A lone phenylalanine marks one end of this binding site on bacterial holo-[acyl-carrier-protein] synthase, where the target's strands display isoleucines, valines and serines. An 85-residue minibinder meets this surface with its own strands and its second helix.

Target sequence: MIKGIGVDIVEIQRIKEAVEKHGDGFLERVYTAKEINYCKSQKAWRYPELAVRFAAKEAYSKAVGTGITGFARNNRGMHWKAIEVRNNSRGKPQIYLKGKPVPEVQVSLSHCRDFAVAMVVIG

Starting binder sequence: GDREAAAPDERRRFSRRLPAEPGVSLELVLFEDPRGRLASIVLYIHRPGKTTELARLREIPADDADEVFDRLVAAMAEVAGVRYQ

The two are predicted to dock like this:
Amino acid sequence: MIKGIGVDIVEIQRIKEAVEKHGDGFLERVYTAKEINYCKSQKAWRYPELAVRFAAKEAYSKAVGTGITGFARNNRGMHWKAIEVRNNSRGKPQIYLKGKPVPEVQVSLSHCRDFAVAMVVIG
Amino acid sequence: GDREAAAPDERRRFSRRLPAEPGVSLELVLFEDPRGRLASIVLYIHRPGKTTELARLREIPADDADEVFDRLVAAMAEVAGVRYQ
């Protein structure tokens, strides 16, 4: 049974600007070390990959009916880094929550030129 | 993030509805702003006897809207297809 669903889109340029303006302050607040490592190629950022992960965290928080602490004004949300996107051996994204896989959660990620998209289903 | 405000004179441009499980379907609808500059995408879940708006994504530039919608439809098909077997 579907217990929750969330969707989000993120402008890739918004993510690029946040990284350029705030650097590690933004990155280490939002992303886990594993995600940062995945999204960095040599000395350049893979901004679409950062953006899809940002969108996935937003979509997940909407699917569970909570906001994300750290950027929201309310204190009921989850911390950004508690929600982690990893790719399995087939390259398919999967949600980890506090370091543990959440197999009841399906996530789909993609991006076009300007936008990253994510949808999350819980159930 | 999401936008909260409704645009009451938006026009329906595209929609796609897919079954997600027996008696339940998901629907994405692309709405066009009357001035043609911006779009919104709304996600509905249809359950027996009720329809619920789950998300509303607003202020999407018109030039991006069709591709964003197509990507979201593909995402919906992927997550719905895994569950509806």

All structures and binding outcomes here are computed predictions, not measurements. Each variant is made from, and compared with, the working design, meaning the best so far.

## Variant 1

Problem: Make a call on A55P+I60L: keep, cut, or indifferent?

Solution: Cut; predicted binding worsens sharply. On binder strand 4, Ala55 grazes target Val7 and Ile60 rests against target Ile9. The variant cannot be placed reliably, so its contacts are unknown. Proline may disrupt the strand's backbone hydrogen bonding, but it is not tested alone.

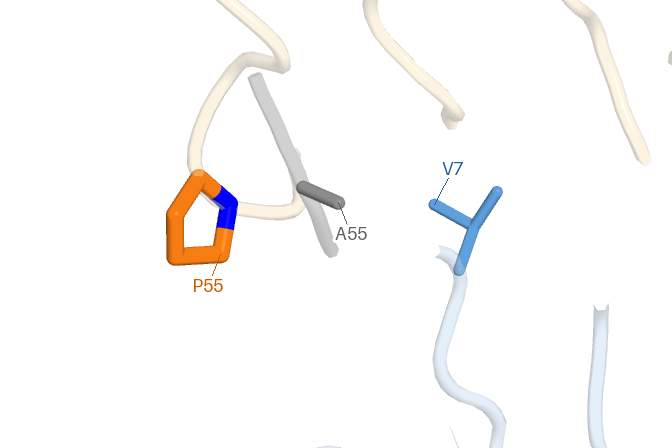
A55P near target Val7, with the variant overlaid on the earlier design's pose, the old side chain gray, the new one orange and target residues blue. Here and below, any dashes link polar atoms that lie close in one sampled model; the text goes by what most predictions agree on, which may be fewer bonds.

## Variant 2

Problem: Does L54Y+L57F strengthen binding to the target?

Solution: Yes, predicted binding strengthens, and both substitutions enter the working design. On binder strand 4, Tyr54 meets target Ile5 as leucine did, while Phe57 keeps target Val7 and Ile9 and adds Asp8. Binder Arg71 trades target Val117 for Ser110, and binder Ile60 eases off target Ile9. Broad aromatic rings may cover these strands better, though their contributions cannot be separated.

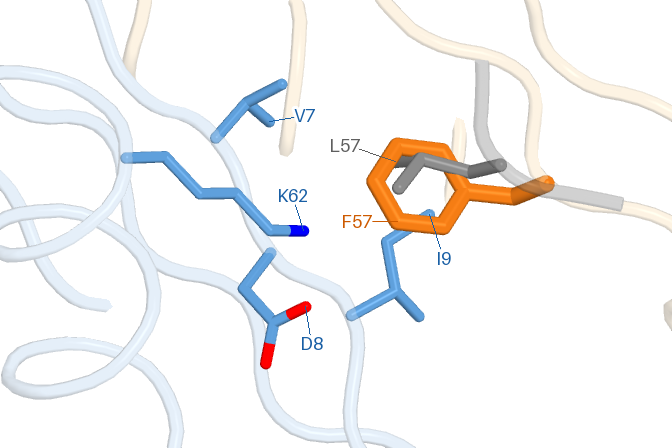
L57F beside target Val7, Asp8, Ile9 and Lys62.

## Variant 3

Problem: Does F57M+D64G leave binding unchanged?

Solution: No, modelled binding goes down. Binder Met57 reaches the same residues as phenylalanine, but Gly64 in helix 2 gives up a salt bridge to target Arg113 and contact with Asp114 and Phe115. Binder Tyr54 also leaves target Ile5. Lost packing or added flexibility could be responsible.

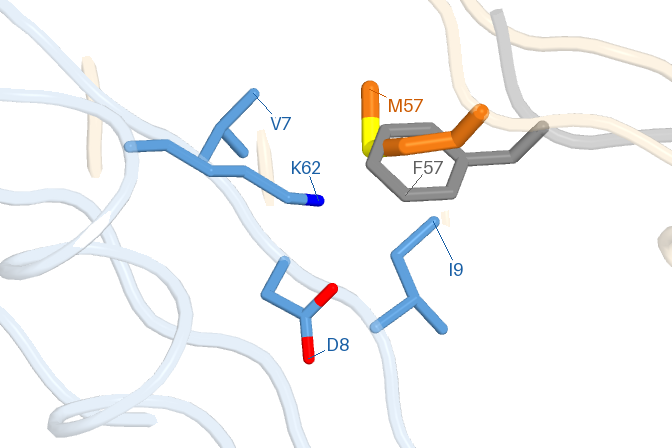
F57M beside target Val7, Asp8, Ile9 and Lys62.

## Variant 4

Problem: Does M76F+V79I show enhanced affinity over the working design?

Solution: No, predicted affinity is diminished. Both helix 2 side chains grow without finding new partners: binder Phe76 still meets target Met119, and binder Ile79 covers valine's patch of target Gln106, Val107, Ser108, Met119 and Val121. Binder Glu78 loses its packing against target Ser108, so the bulk may unsettle the helix.

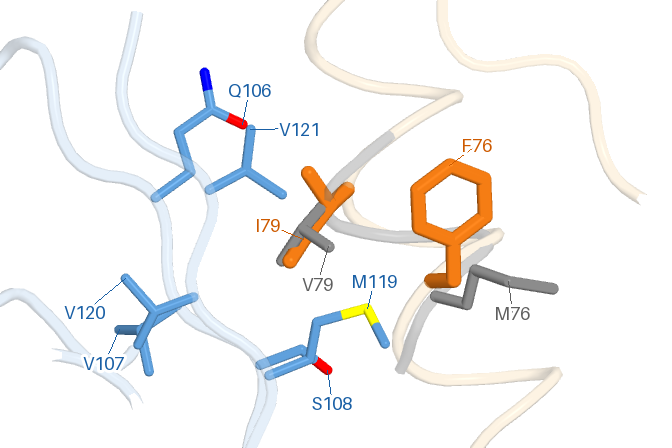
M76F+V79I with target Gln106, Val107, Ser108, Met119 and Val121.

## Variant 5

Problem: Does E21F+V79I compromise binding relative to the working design?

Solution: Yes, predicted binding suffers badly, and no trustworthy arrangement of the complex emerges. In the working design, Glu21 on strand 1 lies against target Met1 and Ile2 and hydrogen-bonds to the Ile2 backbone. Replacing it may remove an anchor, while binder Ile79 may again crowd the patch around target Met119.

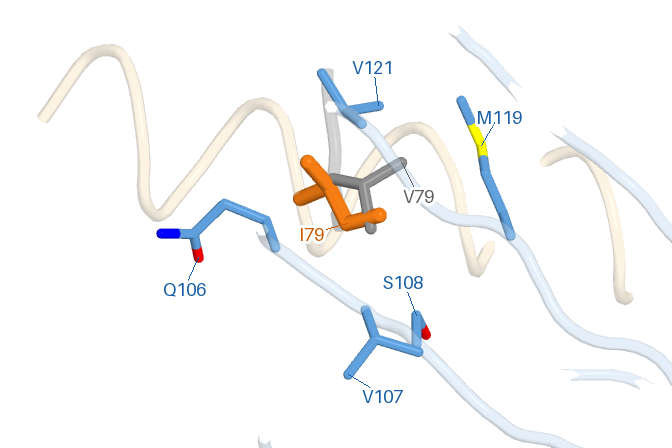
V79I with target Gln106, Val107, Ser108, Met119 and Val121.

## Variant 6

Problem: Is L43V+A75S worth synthesizing if the goal is tighter binding?

Solution: No, it is expected to bind worse. Shortening binder Leu43 on strand 3 nearly removes its contact with target Val7. In helix 2, Ala75 only skims target Ser108 and Met119, whereas Ser75 hydrogen-bonds to Ser108. Binder Tyr54 also bonds to the backbone of target Gly6. These polar gains may not repay the lost hydrophobic packing.

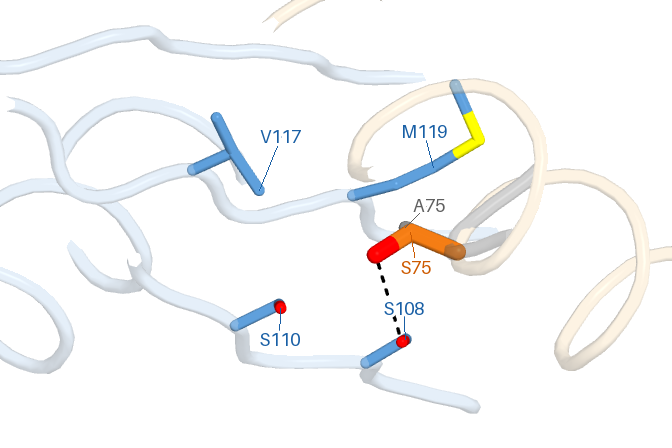
A75S among target Ser108, Ser110, Val117 and Met119.

## Variant 7

Problem: What is the call on A75M+E78D: keep, cut, or indifferent?

Solution: Cut; computed binding worsens. In binder helix 2, Met75 reaches well beyond alanine to target Ser108, Leu109, Val117, Ala118 and Met119, but Asp78 loses glutamate's hydrogen bond to Ser108. Methionine may keep the shorter acid from its partner.

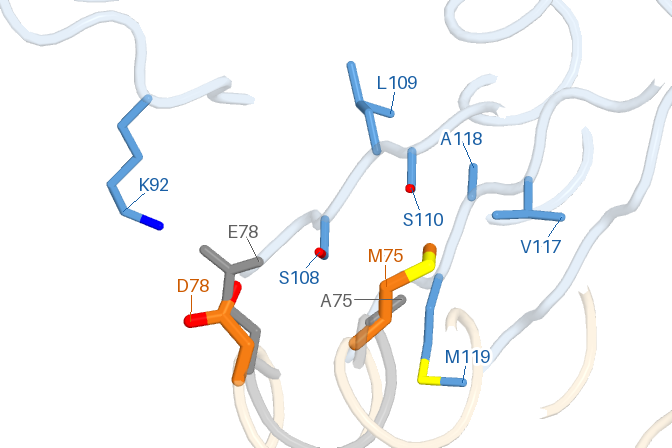
A75M+E78D with target Lys92, Ser108, Leu109, Val117, Ala118 and Met119.

## Variant 8

Problem: Does V68M+A75H strengthen binding?

Solution: No, predicted binding gets far weaker. In the working design's helix 2, Val68 nestles against target Ile9 and Phe115, and Ala75 sits near target Ser108. Enlarging both may stop the helix from seating, but the variant's placement is too uncertain to check.

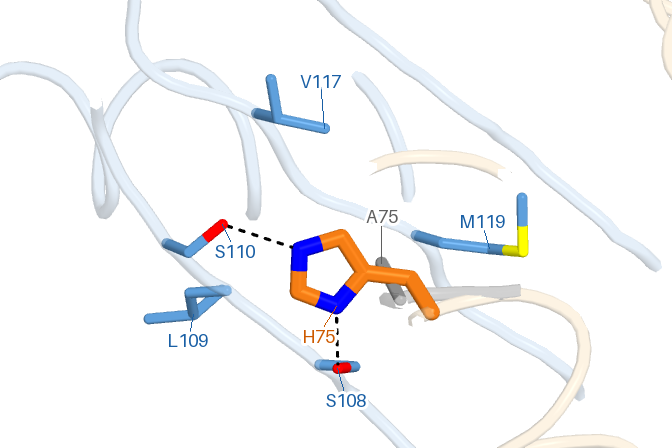
A75H among target Ser108, Leu109, Ser110, Val117 and Met119.

## Variant 9

Problem: Does D64A+E78D leave binding unchanged?

Solution: No, predicted binding goes up, and both helix 2 substitutions carry forward. Binder Ala64 keeps contact with target Phe115 while shedding both the salt bridge to Arg113 and the like-charge approach to Asp114. Relief of that repulsion may contribute. With Ala75 nearby, binder Asp78 retains the hydrogen bond to target Ser108. Binder Val82 also gains target Gln106, and binder Arg83 engages target Met1 and Ile2.

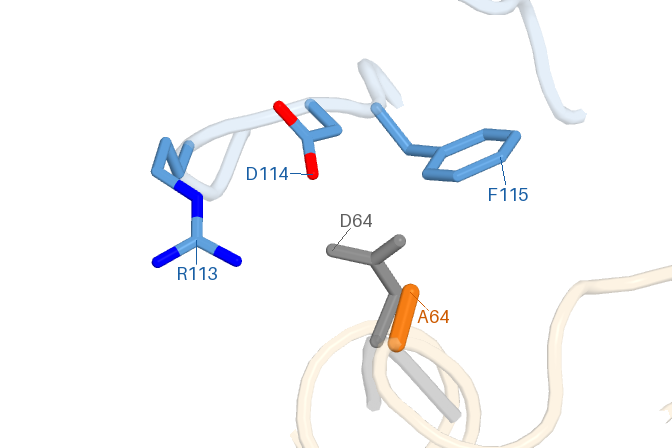
D64A beside target Arg113, Asp114 and Phe115.

## Variant 10

Problem: Does I60L+A80L show enhanced affinity over the working design?

Solution: Yes, modelled affinity is enhanced, and both substitutions are kept. On binder strand 4, Ile60 only brushes target Ile9, whereas Leu60 settles against Ile9 and Phe115, perhaps because its branching suits this hydrophobic pair. In helix 2, Leu80 lightly reaches target Ile2, where alanine had no lasting contact. Binder Arg71 gains a hydrogen bond to target Ser110. Either substitution could supply the benefit.

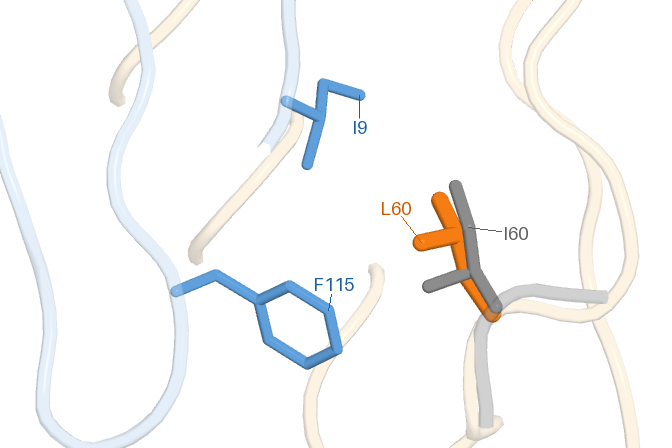
I60L beside target Ile9 and Phe115.

## Variant 11

Problem: Does L26F+E67G compromise binding?

Solution: Yes, predicted binding is compromised. On binder strand 2, Phe26 keeps leucine's contact with target Ile5 and adds Ile2, but Gly67 loses glutamate's contact with target Cys112. Glycine also tends to destabilize helices, which may outweigh the extra packing.

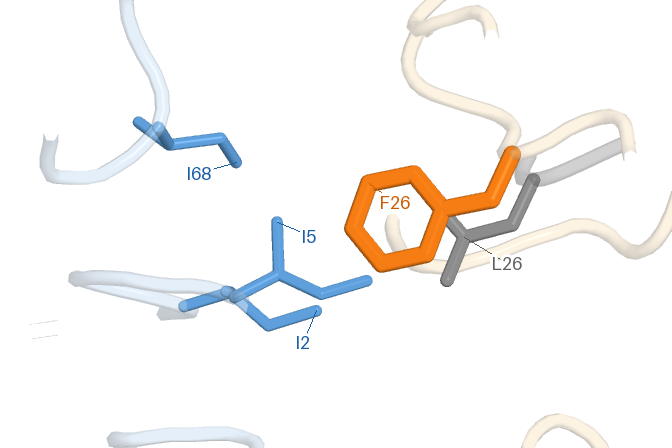
L26F near target Ile2, Ile5 and Ile68.

## Variant 12

Problem: Is I41W+D78H worth making for tighter binding?

Solution: No, it is predicted to bind far worse. On binder strand 3, Ile41 hardly reaches target Ile9, while Trp41 presses against Val7 and Ile9. Binder His78 preserves the hydrogen bond and packing with target Ser108. These contacts do not explain the drop.

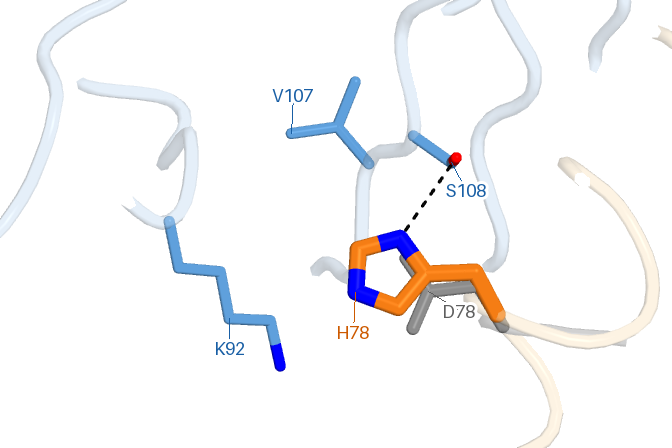
D78H near target Lys92, Val107 and Ser108.

## Variant 13

Problem: Make a call on F57L+R71Q: keep, cut, or indifferent?

Solution: Cut; predicted binding worsens. Binder Leu57 holds target Val7 and Ile9 but loses Asp8. In helix 2, Gln71 keeps arginine's hydrogen bond to target Ser110 and adds contact with His111 and Val117. Losing the ring, the positive charge or both may cost more than these additions return.

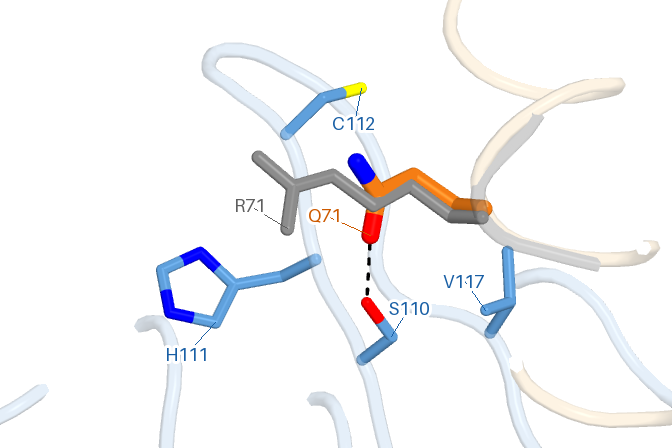
R71Q with target Ser110, His111, Cys112 and Val117.

## Variant 14

Problem: Does F57L+E67F strengthen binding?

Solution: No, computed binding gets weaker. Binder Leu57 again loses target Asp8, and binder Phe67 simply takes over glutamate's contact with target Cys112. Binder Leu60 slips off target Phe115. The repeated declines on replacing Phe57 suggest that its ring matters, although each involves a second substitution.

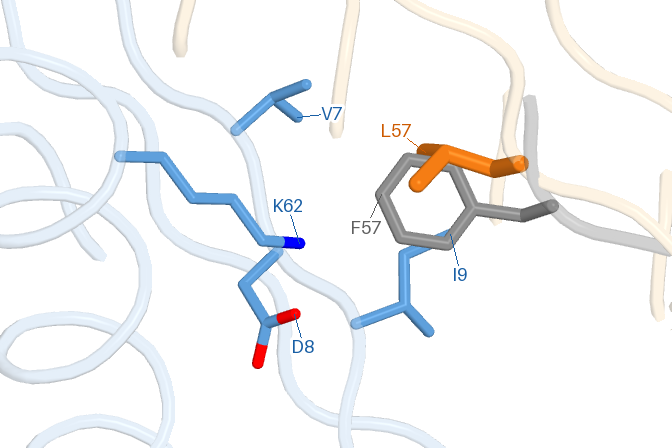
F57L beside target Val7, Asp8, Ile9 and Lys62.

## Variant 15

Problem: Does E21A+I41L leave binding unchanged?

Solution: No, predicted binding falls steeply. Binder Ala21 loses glutamate's contacts with target Met1 and Ile2, including the backbone hydrogen bond. Binder Leu41, like isoleucine, only grazes target Ile9. This fits an anchoring role for Glu21, though position 41 could also affect the binder's fold.

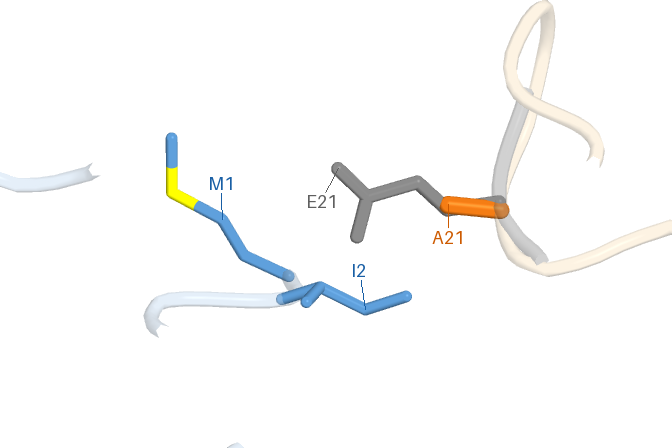
E21A beside target Met1 and Ile2.

## Variant 16

Problem: Does A64L+V68K show enhanced affinity over the working design?

Solution: No, predicted affinity is greatly diminished. Binder Lys68 keeps valine's partners, target Ile9 and Phe115, and adds a salt bridge to target Glu11. However, binder Leu64 lacks alanine's contact with Phe115. Binder Leu60 and Pro61 also leave that ring as Glu67 and Arg71 move onto it. Extra bulk and charge may rearrange this hydrophobic corner.

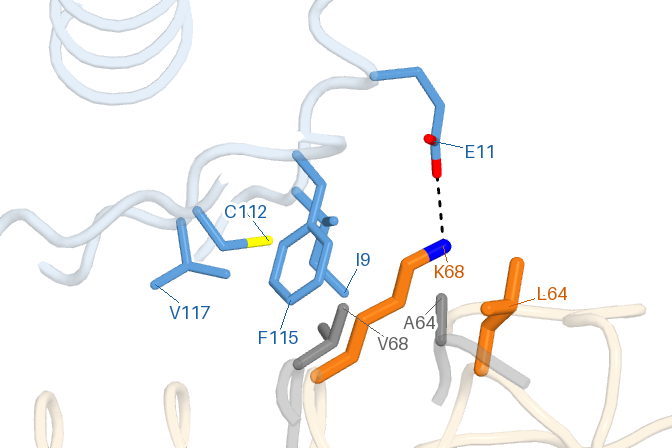
A64L+V68K with target Ile9, Glu11, Cys112, Phe115 and Val117.

## The resulting design

Variant 10 is the overall best, carrying L54Y+L57F+I60L+D64A+E78D+A80L. It is predicted to bind far better than the starting design, with a confidently modelled interface.

Final binder sequence: GDREAAAPDERRRFSRRLPAEPGVSLELVLFEDPRGRLASIVLYIHRPGKTTEYARFRELPADAADEVFDRLVAAMADVLGVRYQ

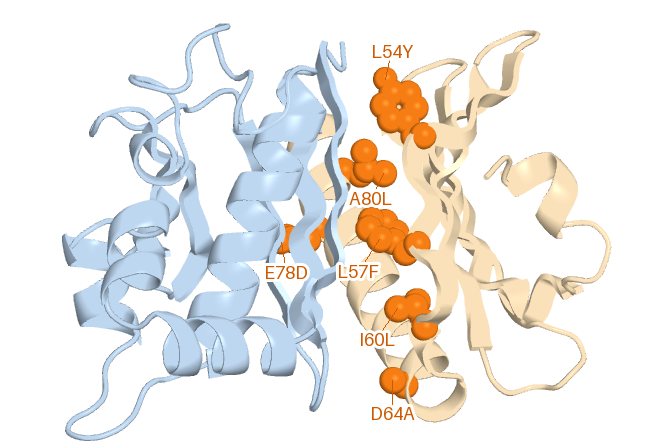
The whole final complex, with the target pale blue, the binder pale orange and side chains that differ from the start as orange spheres.

## What this target wants

Because substitutions come in pairs, preferences at single positions are inferences. The predictions favor hydrophobic cover over target Ile5, Val7 and Ile9, supplied by binder Leu26, Leu43 and the aromatic Tyr54 and Phe57. Around target Phe115, they favor the modest nonpolar side chains of binder Leu60, Pro61, Ala64 and Val68. Binder Leu72, Met76 and Val79 extend this cover across target Val117, Met119 and Val121, with a small Ala75 among them.

The favored polar anchors are hydrogen bonds from binder Glu21 to the target Ile2 backbone, binder Arg71 to target Ser110, and binder Asp78 to target Ser108.

In the binder, the predictions argue against proline at 55, glycine at 64 or 67, replacing Glu21 or Phe57, and added bulk at 68, 75, 76 or 79. They favor preserving the existing fit over adding a hydrogen bond or salt bridge at its expense.